# Mutating a Nanobody Against a DUF177 Protein

The target was a DUF177 domain-containing protein from Rubrivirga, possibly a single domain of it. The site lay on a set of β-strands and nearby loops, where charged and nonpolar side chains sat close together.

Target sequence: MFRVRIAPLPDGLHQETHHPSAEDLGLDPEVFSGIEVDLRLDVAERRVLAAYTARATARLECDRTLEMYDEPVEADHAVLFSADAQPDGDDPDDDLLPLDADALAIDLTAPVHDTLLLALPLRRVSPAARAAEIPTTFGEPDDDDDSPADHRWAALRGLRPDGDPDSSD

Starting nanobody (VHH): QVQLVESGGGLVRPGGSLRLSCAASGSISSIVSMGWYRQAPGKQRELVARIILGNYKDYADSVKGRFTISRDNAKNAVYLQMNSLKPEDTAVYYCNAEPASPSAGDYWGQGTQVTVSS

The two are predicted to dock like this:
Amino acid sequence: MFRVRIAPLPDGLHQETHHPSAEDLGLDPEVFSGIEVDLRLDVAERRVLAAYTARATARLECDRTLEMYDEPVEADHAVLFSADAQPDGDDPDDDLLPLDADALAIDLTAPVHDTLLLALPLRRVSPAARAAEIPTTFGEPDDDDDSPADHRWAALRGLRPDGDPDSSD
Amino acid sequence: QVQLVESGGGLVRPGGSLRLSCAASGSISSIVSMGWYRQAPGKQRELVARIILGNYKDYADSVKGRFTISRDNAKNAVYLQMNSLKPEDTAVYYCNAEPASPSAGDYWGQGTQVTVSS
């Protein structure tokens, strides 16, 4: 659960930084770590607007090398908690949530969970694999290194079978 | 980067009406609210009206029932219909857009003068 207290807050703008665990958000701790939520609350009697940036480190498997790597992820989102929200309307709005008149806190678990899941890249290519894909100009055969033939670095010192993760980090 | 362009200000007699327009361009998908603030000479800038998350409308008490904010999603624009104008409504009206990022500053238009006078 990631709940943010609102009871002591006067009306107006408030800035808070929170560090929920992956477990607090119902996220896989093998994937998400170092979670930080920079939160701006706009508090009024009948509503609270919560705008935030969620940041984390995601441990992902590279689509090309199958090695594990760490990727910083971040995304912005906002939700409105309102006393006027209808919880069972015909067209539910994920960004509009009910606010009880005596609420002491707001629950940001689901919004932040979804924000971080949606921040994961669709194409997962490690920094090492991205650097190997930076093209050298093919029209310059004596240009720099021997990149066009580099997969032949299956020479003794650099050859790694599939499934052998990069240990550099 | 969001740019806001306002129009529609002017001089009007008490009881009259004006319609302000604000068109947004640039990275508008990150905007969580749009609306108007106003500033009269010697006074602090104050909220007039805004639309939050495209749906929720927030009005200053002094304009409730007289002003109506609306949005045209196809044009990325918001409008302020101002009816039953009073001399106290005289101010420079600024379009404002609030980004989702808590560390980013708000975006502001150049302002448009509204003068209510006999």

All structures and outcomes here were predicted by computer, and none was tested experimentally. Each round mutated one residue in the nanobody's binding loops (CDR1 to CDR3) and compared the variant with the current lead, the best design so far. Only improvements were carried forward.

## Round 1: Leucine 53 to lysine

The nanobody's Leu53, in CDR2, rested against target Ala78, Val79, Leu80 and Asp95. For predicted binding, the mutation to lysine was detrimental. The variant could not be placed reliably on the target, perhaps because a charge suited this largely nonpolar patch poorly.

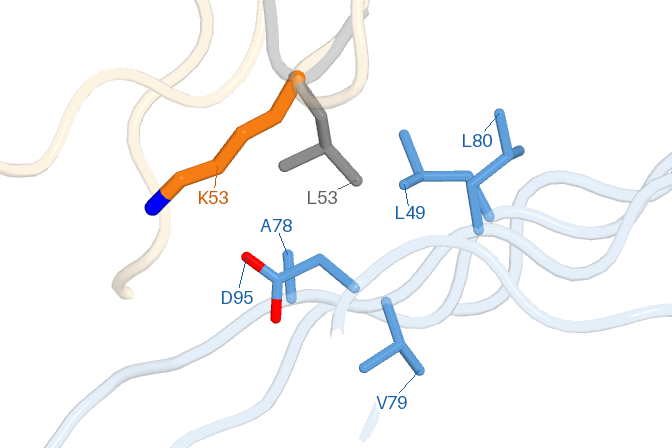
Leucine 53 (old side chain, gray) to lysine (new, orange), overlaid on the earlier pose, with target Leu49, Ala78, Val79, Leu80 and Asp95 in blue. Each close-up shows one of several predicted models, with close polar atoms joined by dashes; a bond that most other predictions lack is treated as absent in the text.

## Round 2: Proline 102 to alanine

Pro102, in CDR3, lay against target Asp38, Arg40, Tyr52 and Thr53. With alanine there, the predicted interaction was about as strong. In a shifted pose, alanine kept the Asp38 contact and made a backbone hydrogen bond to target Gln15, possibly offsetting the lost packing.

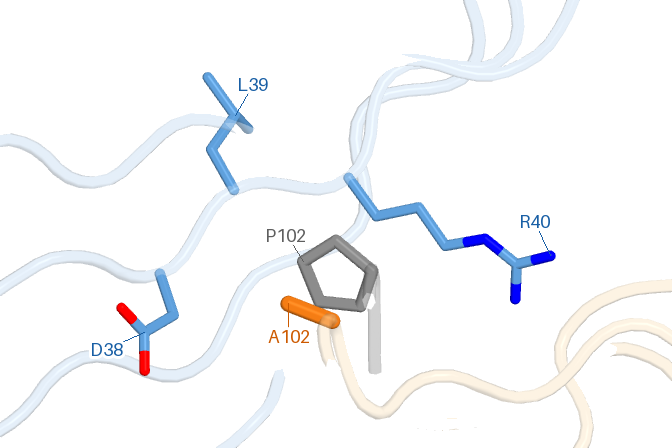
Proline 102 to alanine, overlaid on the new pose, with target Asp38, Leu39 and Arg40.

## Round 3: Alanine 104 to valine

Ala104, in CDR3, only grazed target Arg40. The valine variant showed similar predicted affinity. Although the pose moved, valine remained just as peripheral, so its extra carbons probably had little to engage.

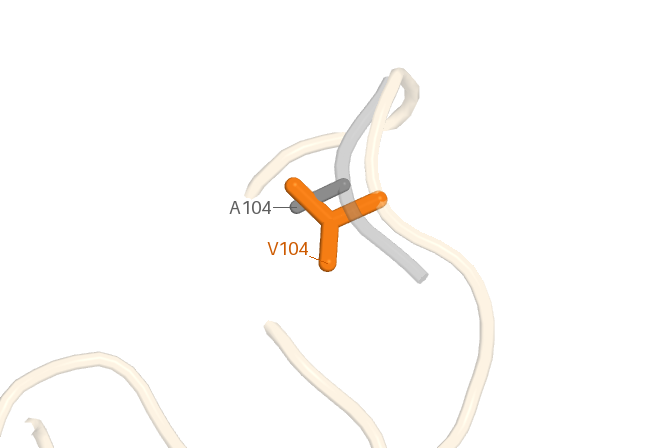
Alanine 104 to valine, with no target residue near enough to draw.

## Round 4: Alanine 100 to isoleucine

Ala100, in CDR3, touched target Asp76. As far as predicted binding went, isoleucine was beneficial, and this variant became the current lead. Ile100 reached along target Asp76, His77 and Ala78. The pose shifted and the nanobody's Asn55 lost a hydrogen bond to target Asp93, but covering more of the strand apparently outweighed that loss.

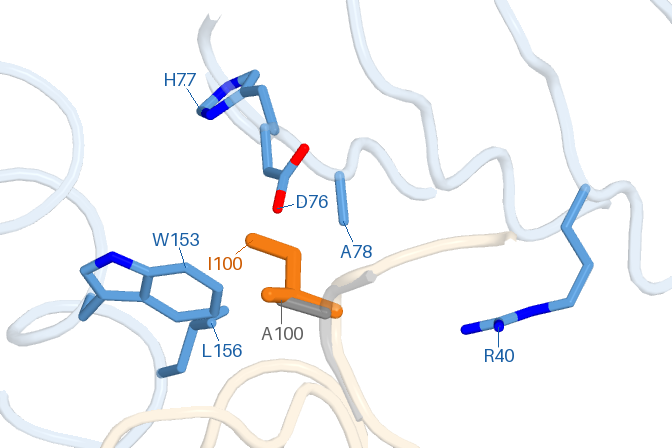
Alanine 100 to isoleucine, overlaid on the new pose, with target residues including Asp76, His77 and Ala78.

## Round 5: Glutamate 98 to glutamine

Glu98, in CDR3, formed a salt bridge with target Arg40 but also sat near the negatively charged target Asp42. The mutation to glutamine reinforced the modelled interaction and joined Ile100 in the current lead. Gln98 still lay against Arg40. Glutamine has nearly glutamate's shape without its charge, so relieving repulsion was probably worth more than the salt bridge.

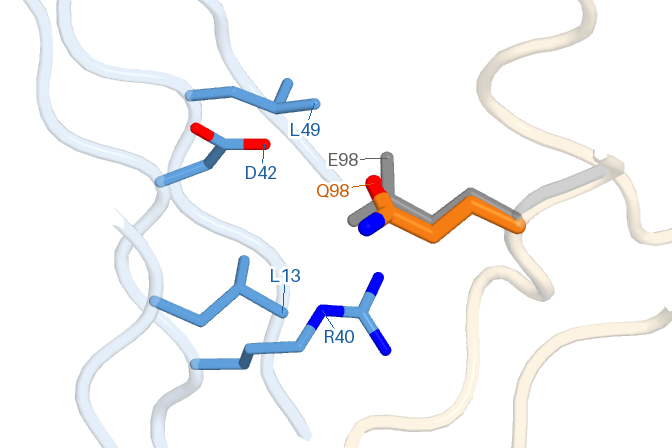
Glutamate 98 to glutamine, with target Leu13, Arg40, Asp42 and Leu49.

## Round 6: Aspartate 58 to glutamate

Asp58, in CDR2, made a salt bridge with target Arg47. The glutamate variant roughly matched the current lead in predicted affinity. The bridge persisted, suggesting that the flexible arginine could accommodate either acid.

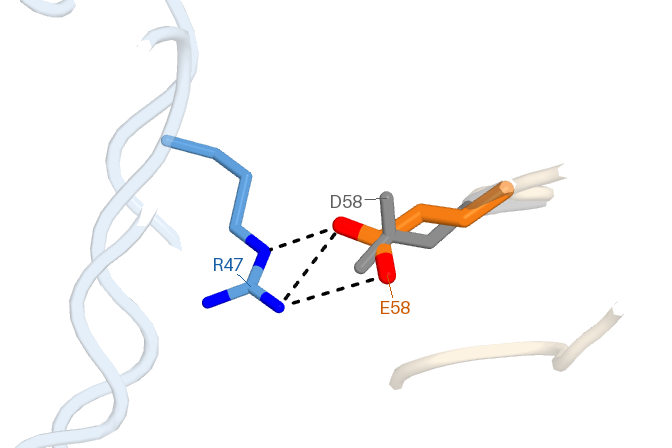
Aspartate 58 to glutamate, with target Arg47.

## Round 7: Asparagine 55 to tyrosine

Asn55, in CDR2, now only brushed target Asp93. For computed binding, tyrosine was neutral. It met target Leu80, Pro87, Asp90, Pro92 and Leu96, and the contacts did not explain why this broader footprint brought no gain.

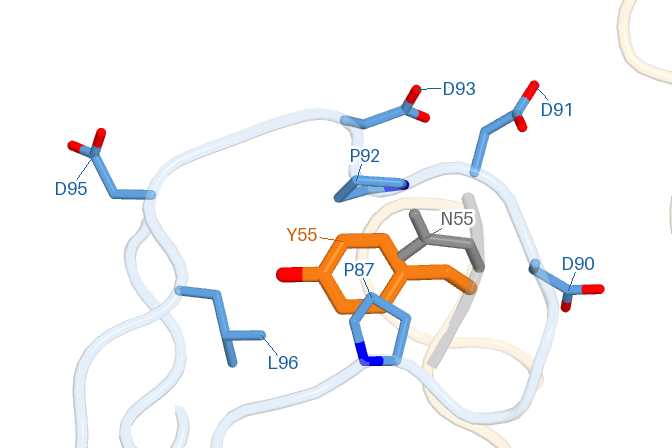
Asparagine 55 to tyrosine, with target residues including Pro87, Asp90, Pro92 and Leu96.

## Round 8: Leucine 53 to arginine

In the current lead, Leu53 sat against target Val79 and Leu80. Arginine severely undermined the predicted interaction. It formed salt bridges with target Asp93 and Asp95 but abandoned the nonpolar pair. Surface charges are already well solvated by water, so pairing them probably could not repay the lost hydrophobic contact.

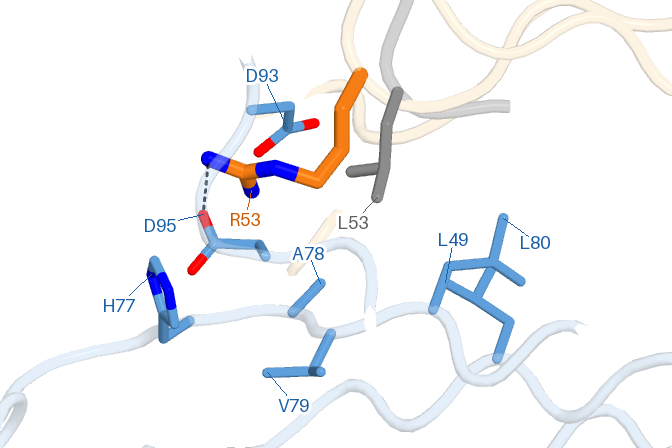
Leucine 53 to arginine, with target residues including Val79, Leu80, Asp93 and Asp95.

## Round 9: Leucine 53 to valine

The same leucine, lying on target Val79 and Leu80, was next shortened to valine. This variant suffered a large loss of predicted affinity. Val53 made only glancing contact with target Asp95, suggesting that nonpolar character was insufficient without leucine's reach and shape.

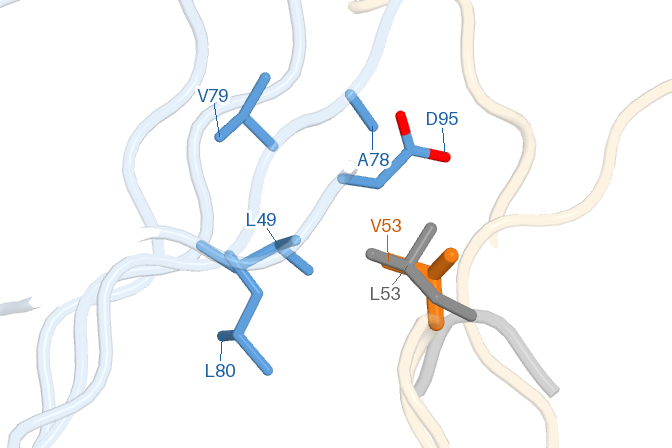
Leucine 53 to valine, with target Leu49, Ala78, Val79, Leu80 and Asp95.

## Round 10: Valine 32 to phenylalanine

Val32, in CDR1, contacted target Ala78. In terms of modelled binding, phenylalanine was strongly detrimental. The ring met target Leu49 instead, while the nanobody's Gln98 and Ser101 lost their packing and backbone hydrogen bond, respectively, with target Arg40. The added bulk may have dislodged CDR3.

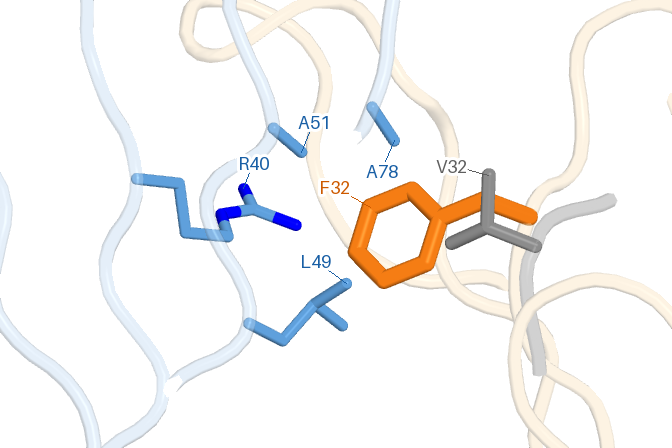
Valine 32 to phenylalanine, with target Arg40, Leu49, Ala51 and Ala78.

## Round 11: Proline 102 to tyrosine

The nanobody's Pro102 touched target Asp38, Arg40, Tyr52 and Thr53, and now had a backbone hydrogen bond to target Gln15. Tyrosine weakened the predicted interaction. It lay against Gln15, Asp38 and Arg40 but left Tyr52 and Thr53, and the backbone bonds from nanobody positions 101 and 102 disappeared. Since alanine had been tolerated, excess size was the likelier problem.

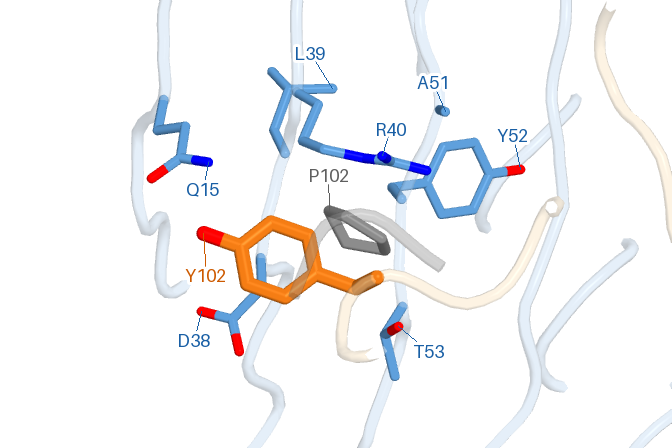
Proline 102 to tyrosine, with target residues including Gln15, Asp38, Arg40, Tyr52 and Thr53.

## Round 12: Tyrosine 56 to leucine

Tyr56, in CDR2, leaned on target Arg47 and Leu80. In the leucine variant, predicted affinity fell sharply. Leu56 touched target Leu80 and Leu96, but the nanobody's Leu53 lost hold of target Val79 and Leu80. New polar contacts from CDR3 did not compensate, and the aromatic ring may have been needed to seat CDR2.

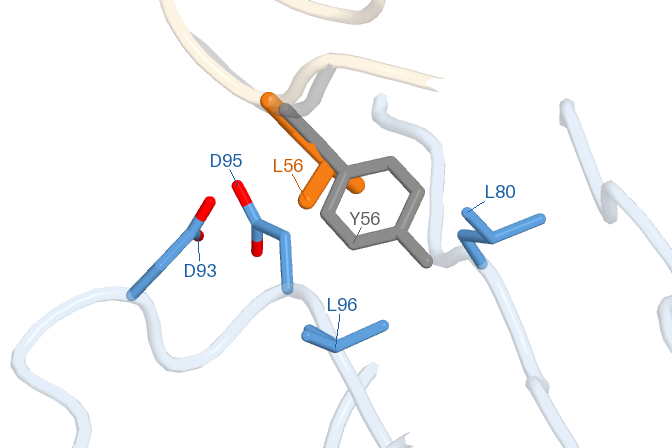
Tyrosine 56 to leucine, overlaid on the new pose, with target Leu80, Asp93, Asp95 and Leu96.

## Round 13: Leucine 53 to threonine

The nanobody's Leu53, still covering target Val79 and Leu80, was changed to the small, polar threonine. The effect on expected binding was detrimental. Thr53 merely skimmed target Asp93 and Asp95 and, like valine, seemed too short for the patch. The contacts left unclear why it cost less than valine.

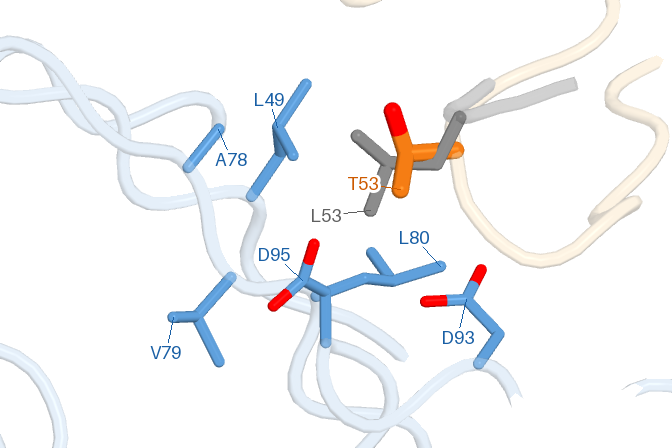
Leucine 53 to threonine, with target residues including Val79, Leu80, Asp93 and Asp95.

## Round 14: Arginine 50 to isoleucine

Arg50, in CDR2, formed a salt bridge with target Asp42 but lay close to the positive target Arg47. Isoleucine strengthened the predicted interaction and entered the current lead alongside Gln98 and Ile100.

Ile50 itself scarcely reached Arg47. However, the nanobody's Tyr56 gained packing and a hydrogen bond with target Ser82, and its Gln98 traded contact with target Arg40 for a hydrogen bond to Asp42. Removing a bulky, partly repelled side chain probably let its neighbors settle.

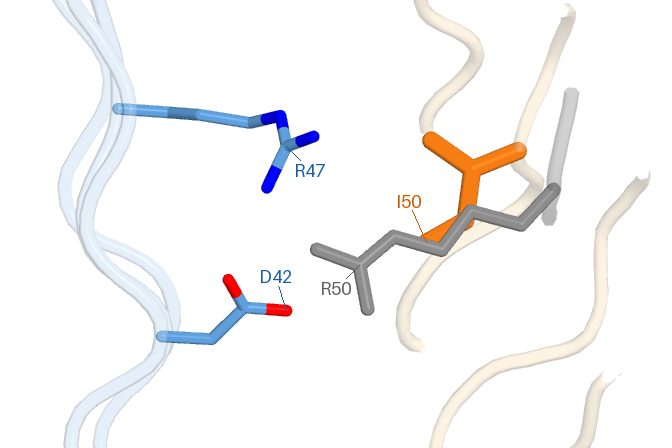
Arginine 50 to isoleucine, with target Asp42 and Arg47.

## Round 15: Aspartate 58 to glutamate

The nanobody's Asp58, still paired with target Arg47, was again lengthened to glutamate, now with Ile50 present. Predicted affinity stayed about level. The salt bridge survived, again implying that the acid's length mattered little.

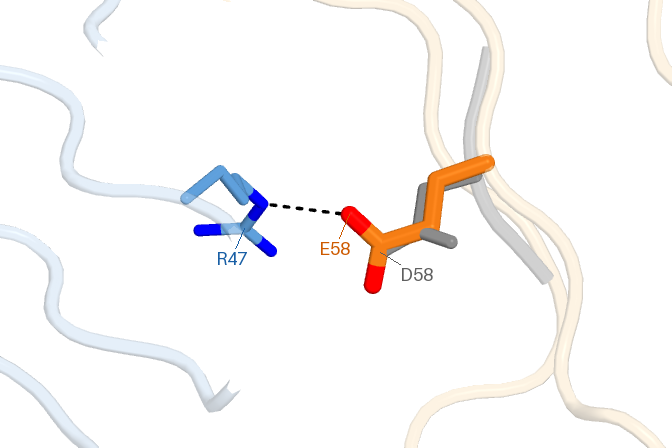
Aspartate 58 to glutamate, beside target Arg47.

## Round 16: Serine 101 to arginine

Ser101, in CDR3, made a backbone hydrogen bond to target Arg40. As for predicted binding, arginine was neutral. It kept that bond and added salt bridges to target Glu74 and Asp76. These gains may have been cancelled by its approach to the like-charged target Arg55 and by reduced packing of the nanobody's Pro102.

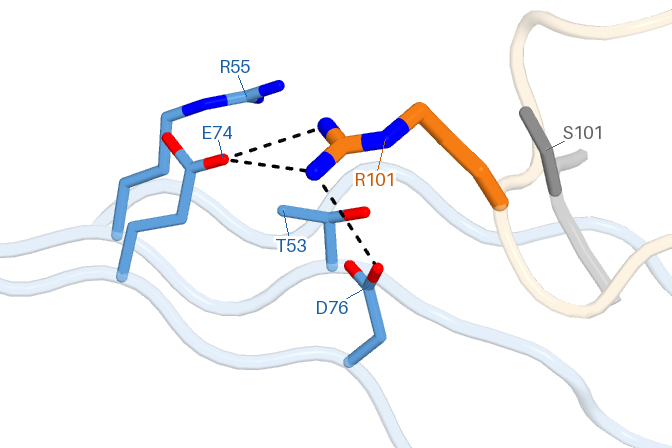
Serine 101 to arginine, with target Thr53, Arg55, Glu74 and Asp76.

## Round 17: Isoleucine 52 to threonine

Ile52, in CDR2, nestled among target Arg47, Leu49 and Leu80. Threonine greatly undermined the computed interaction. No dependable pose emerged, but a smaller, polar side chain plausibly failed to cover the two leucines.

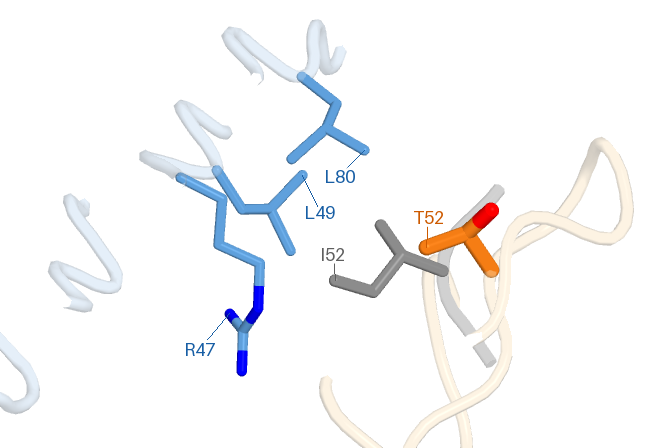
Isoleucine 52 to threonine, overlaid on the earlier pose, with target Arg47, Leu49 and Leu80.

## The final design and the target's preferences

The best design combined alanine 100 to isoleucine, glutamate 98 to glutamine and arginine 50 to isoleucine. Its interface was modelled with confidence, and its predicted binding was far better than the starting nanobody's.

Final sequence: QVQLVESGGGLVRPGGSLRLSCAASGSISSIVSMGWYRQAPGKQRELVAIIILGNYKDYADSVKGRFTISRDNAKNAVYLQMNSLKPEDTAVYYCNAQPISPSAGDYWGQGTQVTVSS

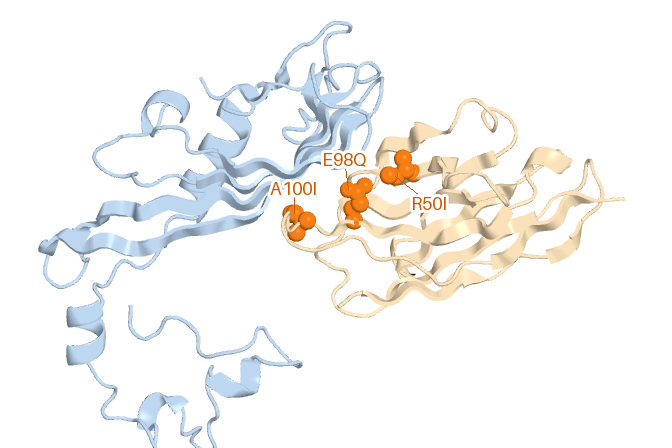
The final complex, with the target pale blue, the nanobody pale orange and the mutated side chains as orange spheres.

The predictions favor a hydrophobic center in which the nanobody's Ile52, Leu53 and aromatic Tyr56 gather around target Leu80, with a compact Val32 against target Ala78. In CDR3, they favor isoleucine at 100 along target Asp76 and His77, backbone hydrogen bonds from positions 99 and 101 to target Arg40, and a small residue at 102. Near the alternating charges of target Arg40, Asp42 and Arg47, they prefer uncharged residues at nanobody positions 50 and 98, while either acid at 58 can pair with Arg47.

They disfavor charged or shorter side chains at 53, a small polar residue at 52, loss of the ring at 56, and bulky rings at 32 or 102. Extra contacts at the rim brought no predicted gain, and a salt bridge appeared to be poor value when it displaced hydrophobic packing or brought like charges together.